Side-chain changes in a nanobody against a DUF2267 protein

A protein surface that mixes charged and nonpolar side chains poses a double problem: a binder must cover the nonpolar parts while giving a partner to any charge it shields from water. The target here is a DUF2267 domain-containing protein from Pseudomonadota, and the binder is a 125-residue nanobody. All structures and binding outcomes are computed predictions, and none has been tested in the laboratory.

Target sequence: MSLTGLEVFDETLHKTNTWLKEIGEMLGSDRREAYQALRAVLHCLRDRLTIDEAAHLGEQLPMLIRGIYYEAWRPAGKPEKIRSREEFLALIDTRLPNTALVNREDAVRAVFQTLENHVSAGEIGHVVQSLPKEIRALWPVTWASSGPAAK

Starting nanobody: EVQLVESGGGLVQPGGSLRLSCAASGFTVSKFLVAWFRQAPGKEREGVSGIKENDGSTYYADSVKGRFTISSDNAKNTVYLQMNSLRPEDTAVYYCARLFPNDFEPLDPRGYVYWGKGTLVTVSS

Structure prediction before any mutation:
């Protein structure tokens, strides 16, 4: 879609396509698979955050991605009691289609890298600090190596 | 999920040869940069060789060029490191690793997020 006649709609479509392109490049996947990864990881991250933390992160998402992020959110009972890396990855599996070819850990790392590329360092720091140690390790900012040359 | 299992290490005399294998599961070997690293006692882990079959790229550390050859077998989802003319300074634990896509330097260990448990290579006089 080249132009919707409303700048805010054009902008959110452009930003969303940018995120999907970044994720797709990291995963070696098409846009549909990148979208599936984005949705699954955002939902699992959202559900591991408190309501206030989830709202703060949501404020920095592009409008359409924020809509994806909030889809089907049931704040009661959050944060979910998930502490291990394997429990988190298992939750990702429940949100990916059975036919998904995307590796779940790659999906998490790609979406977390994309969040770091676009969300303020202060907010990323807050999100990472709110997570259990094993889940923090999936974020590029916490890697033992310096990680990708961010940009 | 992503697993990398090294094999083929052992004791060998200087000048000898070994072939290391890295059997991968949870991803298609040819789509990603897969590399060998090594770590000698008391030293930092260093890059040895890497391959990304789909774009035809191969990488070698200067210290092993001409002696080591990396290859892959897509049917077995396995990467091989043929090590010839081995020297005592090649003694190390050898690790297979896979780059997280779009990371920068090919043999910089900081870009690798999936690691095998390693296989010991000893070159003794």

Numbering runs sequentially along each chain and follows no antibody scheme. Every change is in the binder, and each variant is compared with the template, the best design so far. The first template is the starting nanobody, which has no reliable predicted placement on the target.

Variant 1. G26D in CDR1 accompanies D103R, R110Y and Y114V in CDR3, none of which has a known contact to lose. Predicted affinity goes down. The placement stays uncertain, so contacts cannot explain the effect of this rearrangement of charges.

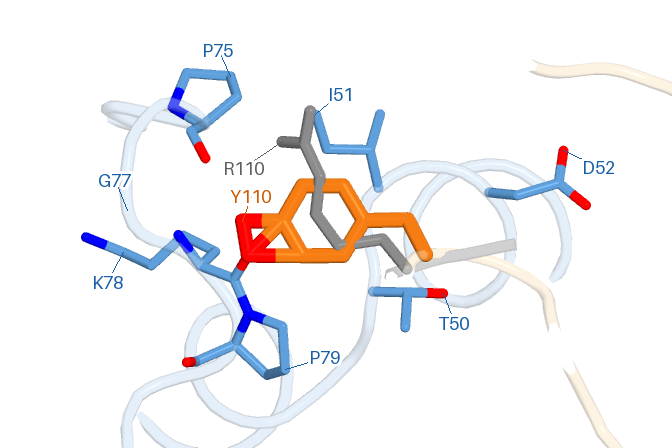
R110Y near target residues T50, I51 and D52, with the old binder overlaid on the new pose (old side chain gray, new orange, target blue). Here and below, any dashes link polar atoms that lie close in one sampled model; the discussion ignores those that don't recur across predictions.

Variant 2. Y114R replaces a CDR3 aromatic ring, of unknown contacts, with a flexible positive side chain. Introducing it is predicted to lower binding. No dependable pose emerges, although this single change suggests that tyrosine suits the position better than arginine.

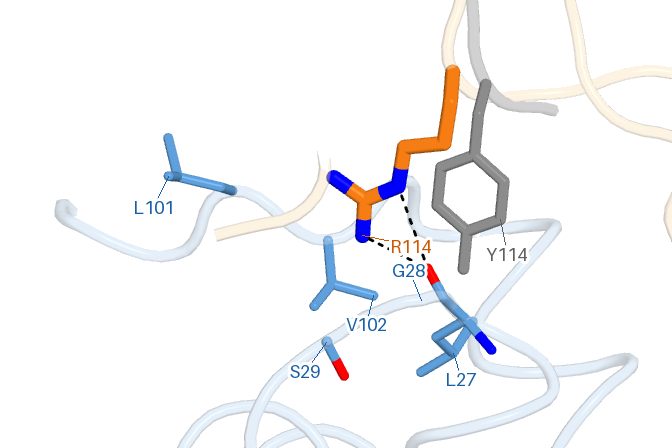
Y114R near target residues L27, G28 and L101, with the old binder overlaid on the new pose.

Variant 3. R98G removes a side chain with no established partner at the base of CDR3. The variant is dropped, with weaker predicted binding. Glycine gives up a charge and may loosen the loop, but there is no settled interface against which to check either idea.

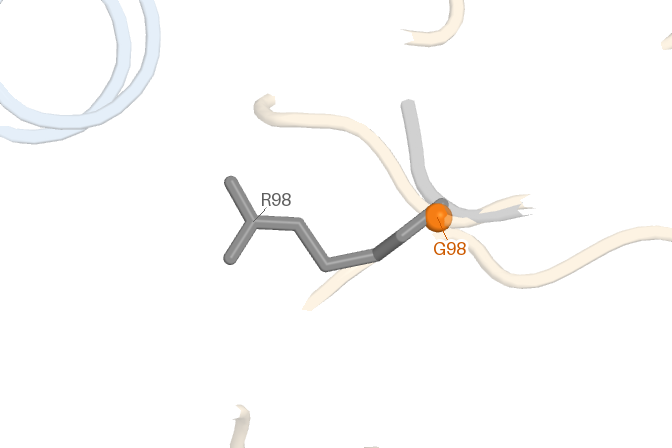
R98G, with the old binder overlaid on the new pose and no target residue close enough to draw.

Variant 4. G26F and F32M in CDR1 join R98K and Y114A in CDR3, all at positions without defined contacts. For this set, the model expects binding to fall. Two rings are removed and one is added, and the unresolved pose leaves the cause open.

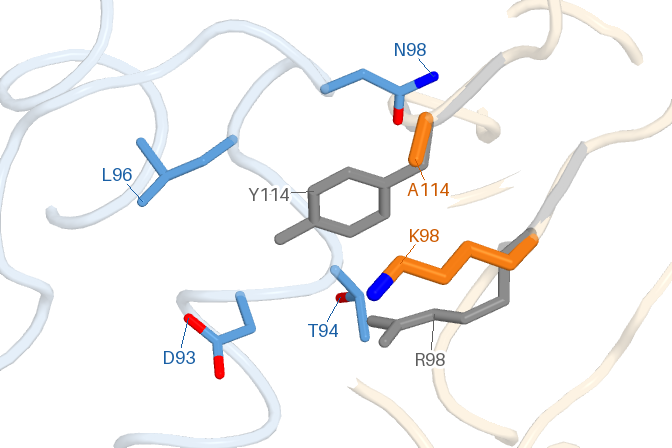
Y114A and R98K near target residues D93, T94 and L96, with the old binder overlaid on the new pose.

Variant 5. F100W enlarges a CDR3 ring whose partners are undetermined. Computed affinity declines. The extra aromatic surface does not anchor the nanobody in any definite position.

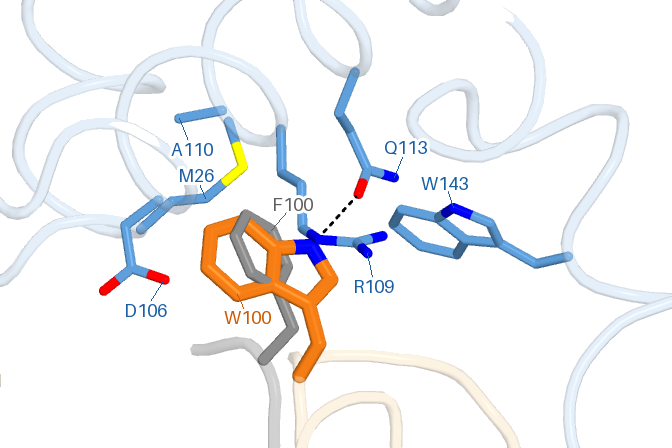
F100W with target residues M26, D106, R109 and W143.

Variant 6. F100Y adds a hydroxyl to that same unplaced ring. This change is expected to weaken binding. The pose remains uncertain; as with tryptophan, a larger and more polar ring appears to be of no help here.

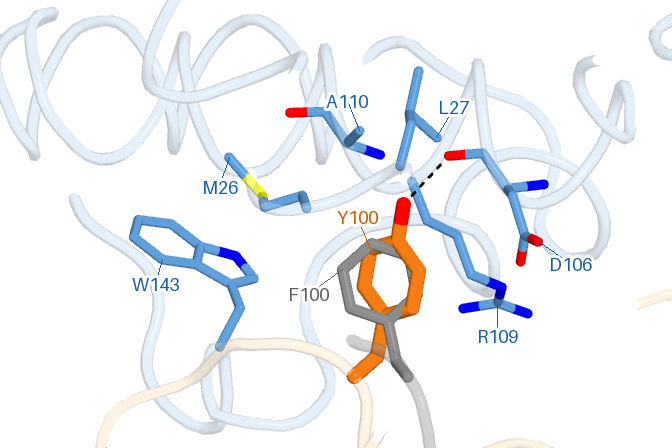
F100Y with target residues M26, L27, D106 and R109.

Variant 7. Y112F and V113P remove a hydroxyl and constrain the backbone late in CDR3, where no contacts are yet defined. The pair is set aside as a poorer predicted binder. With no trustworthy placement, the reason is unclear.

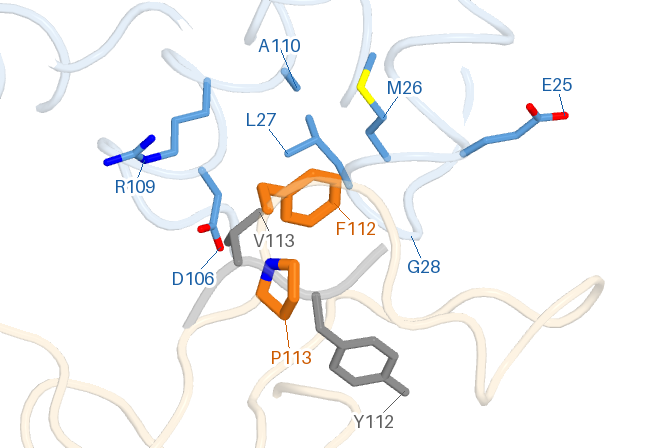
V113P and Y112F near target residues M26, D106 and R109, with the old binder overlaid on the new pose.

Variant 8. F100S exchanges the unplaced ring for a small polar side chain. The model expects binding to drop. The nanobody again finds no firm pose, and serine may simply offer too little nonpolar surface.

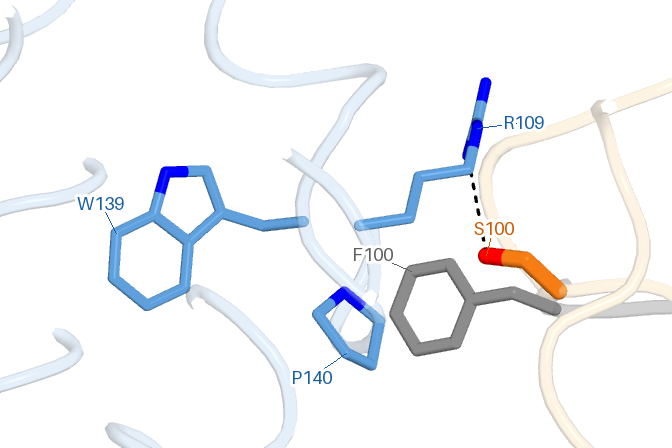
F100S near target residues R109, W139 and P140, with the old binder overlaid on the new pose.

Variant 9. G26D and F32V in CDR1 come with F100L and N102I in CDR3, again without known contacts beforehand. Predicted affinity is lower. No reliable interface forms, and the loss cannot be assigned among the four changes.

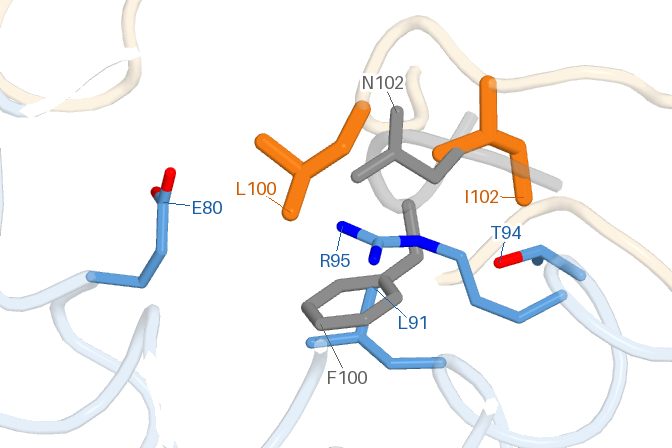
F100L and N102I near target residues L91, T94 and R95, with the old binder overlaid on the new pose.

Variant 10. F32Y in CDR1 is combined with R98N, G111I and Y114I in CDR3, whose original residues have no assigned partners. Together they are predicted to reduce binding. The pose stays unresolved and offers no explanation, so the starting nanobody remains the template.

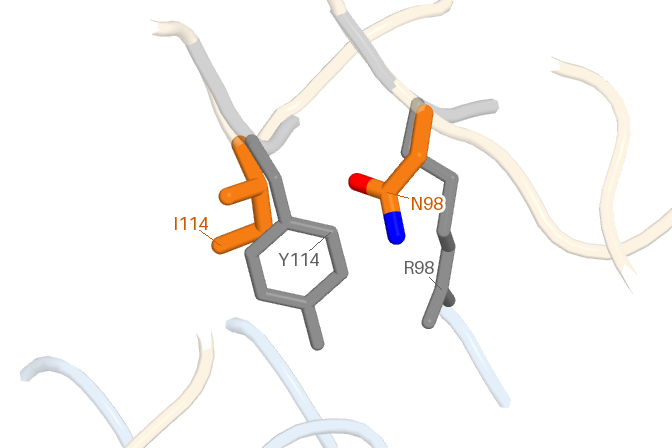
Y114I and R98N, with the old binder overlaid on the new pose and no target residue close enough to draw.

Variant 11. P101Y and D103N replace a proline and an acid in CDR3, neither with defined contacts. The variant is kept as the new template, with stronger predicted binding. A definite pose appears, in which Y101 hydrogen bonds to target R109 and packs against target Q113, P140 and W143, while binder N103 only grazes Q113. Tyrosine probably suits this spot because it offers both a broad ring and a polar tip, though its effect is not separated from the loss of charge at 103.

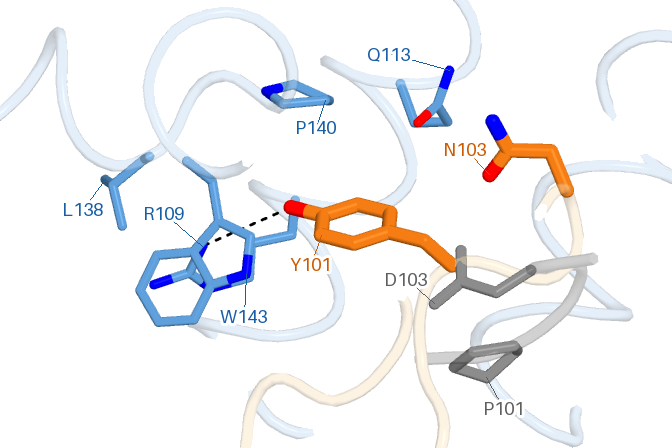
P101Y and D103N with target residues R109, Q113, P140 and W143, with the old binder overlaid on the new pose.

Variant 12. Y101S and N102G alter adjacent CDR3 residues. Y101 touches target R109, Q113, P140 and W143, whereas N102 has no lasting contact. For this pair, the model expects binding to fall sharply. The defined pose is lost, plausibly because serine cannot span the surface the ring covers, although glycine may also make the loop too mobile.

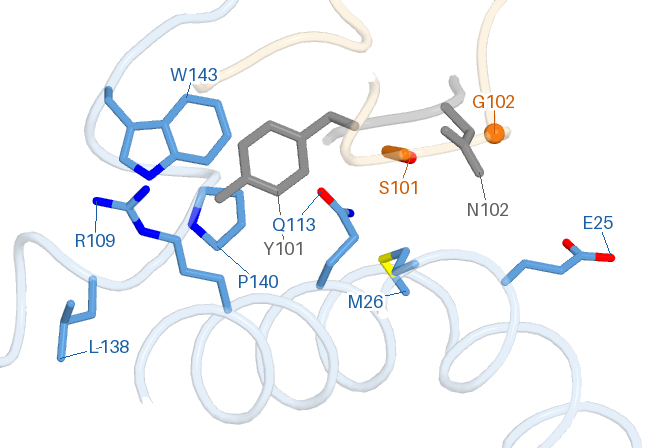
Y101S and N102G with target residues R109, Q113, P140 and W143.

Variant 13. Y101N and Y114K replace two CDR3 tyrosines: the one lying against target P140 and W143, and Y114, which packs on target E105 and D106 and hydrogen bonds to D106. Computed affinity drops steeply. The nanobody has no dependable placement. Lysine might seem a match for two acids, but it evidently does not make up for the removal of both rings.

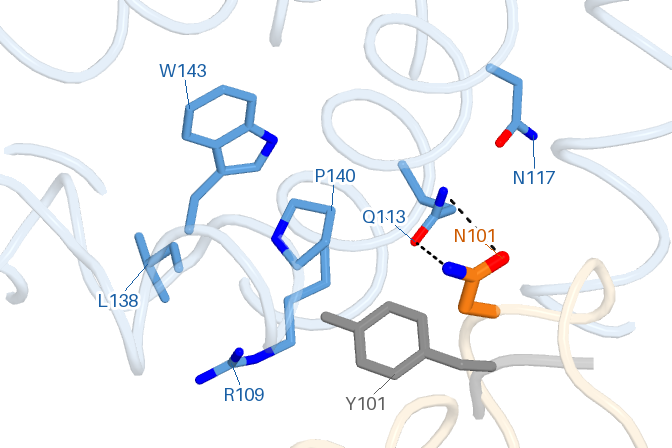
Y101N with target residues R109, Q113, P140 and W143.

Variant 14. N54D in CDR2 accompanies F100L, Y101S and N103G in CDR3. N54 has no stable contact, F100 rests on target M26, D106, R109 and A110, Y101 holds its patch beside target W143, and binder N103 brushes target Q113. Introducing the four is predicted to weaken binding greatly. The pose dissolves, as in both other variants that remove Y101, making that ring the likeliest common cause.

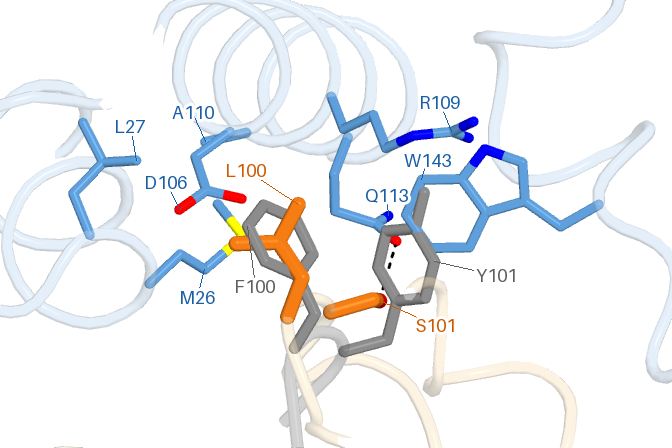
F100L and Y101S with target residues M26, D106, R109 and W143.

Variant 15. F100L alone replaces the CDR3 ring that contacts target M26, D106, R109 and A110. The variant becomes the template, with much stronger predicted binding. L100 keeps M26, D106 and R109 but leaves A110. Binder K31 now meets target G28, and Y101 trades its hydrogen bond to R109 for packing against it. A smaller, still nonpolar side chain may let the loop seat better. Variants 9 and 14 also carry this leucine but lack Y101 and have other changes, so its benefit probably depends on context.

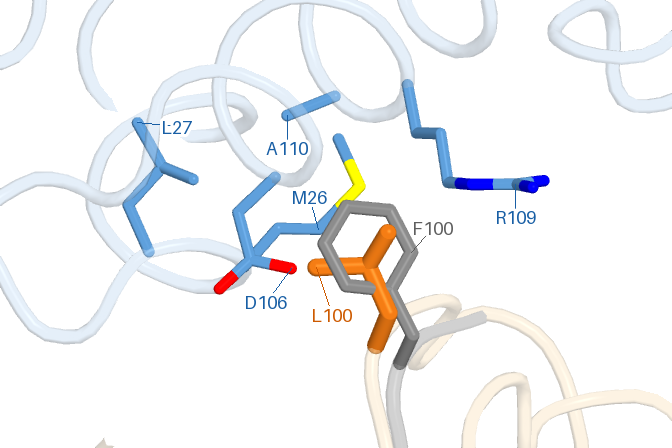
F100L with target residues M26, L27, D106, R109 and A110.

Variant 16. N54S in CDR2 joins L99F, Y112F and V113P in CDR3. N54 and L99 have no persistent contacts, Y112 skims target W143, and V113 lies against target R109. The model expects binding to rise, and all four changes enter the template. S54 and F99 stay off the target and F112 still skims W143, but P113 reaches both R109 and W143. Binder W115 also gains W143, Y101 recovers its hydrogen bond to R109, and Y114 adds one to the backbone of target D106, which L100 no longer touches. Proline against tryptophan is a favorable pairing and may contribute, though no change is isolated. Y112F and V113P lose in variant 7, so they may help only in a loop already anchored.

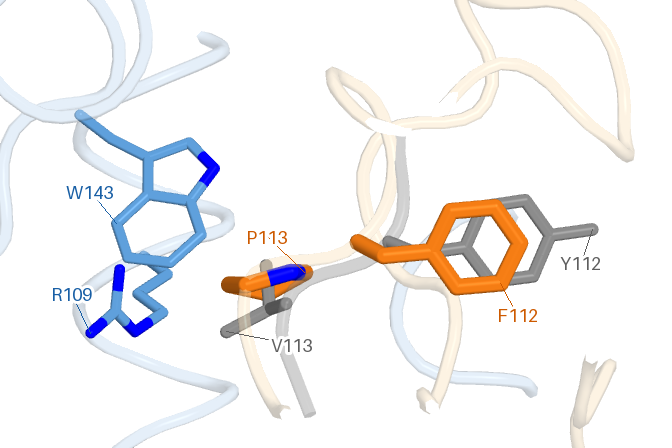
V113P and Y112F with target residues R109 and W143.

Variant 17. L100F and N102I change CDR3 where L100 packs on target M26 and R109 and N102 lightly touches target E25 and M26. Predicted affinity goes down, and the template stands. F100 adds contacts with target L27, D106 and A110, while I102 only brushes E25. However, binder F32 loses L27 and Y114 loses its packing on D106. The ring may be crowding out its neighbors, consistent with variant 15, although isoleucine could share the blame.

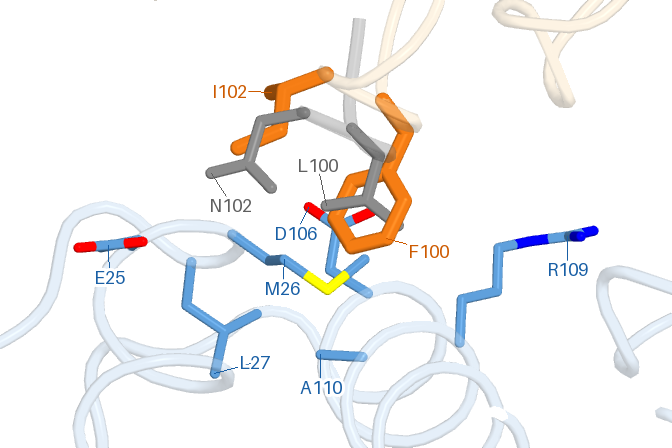
L100F and N102I with target residues E25, M26, L27, D106 and R109.

The best design overall is variant 16, which carries N54S, L99F, F100L, P101Y, D103N, Y112F and V113P. It is predicted to bind far better than the start, through a confidently modelled interface.

Final nanobody: EVQLVESGGGLVQPGGSLRLSCAASGFTVSKFLVAWFRQAPGKEREGVSGIKESDGSTYYADSVKGRFTISSDNAKNTVYLQMNSLRPEDTAVYYCARFLYNNFEPLDPRGFPYWGKGTLVTVSS

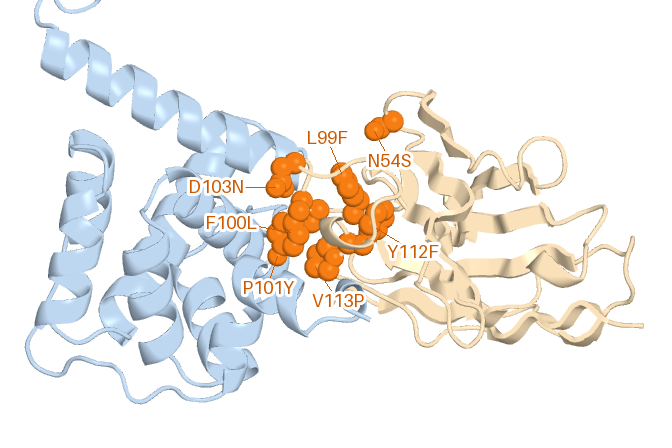
The whole final complex, with the target pale blue, the binder pale orange and side chains that differ from the start as orange spheres.

The predictions favor a binder whose CDR3 gathers around target R109 and W143. Position 101 calls for a ring with a polar tip, here tyrosine, to cover target Q113, P140 and W143 and hydrogen bond to R109. Position 100 is best served by a medium nonpolar side chain, leucine, against target M26 and R109. Binder P113 and framework W115 add packing on W143, with W115 also reaching target P148, while binder P109 rests on target A149 and F32 on target L27.

The charged part of the modelled site takes complementary partners. Binder R98 forms a salt bridge with target D106, and Y114 hydrogen bonds to D106 while packing on it and E105. Framework E1 pairs with target R104 and hydrogen bonds to target N103. The predictions argue against small polar residues at 101, aromatic bulk at 100 and replacing R98 or Y114, though some of this evidence comes from combined changes or uncertain poses. They also caution against adding contacts at one position at the expense of its neighbors.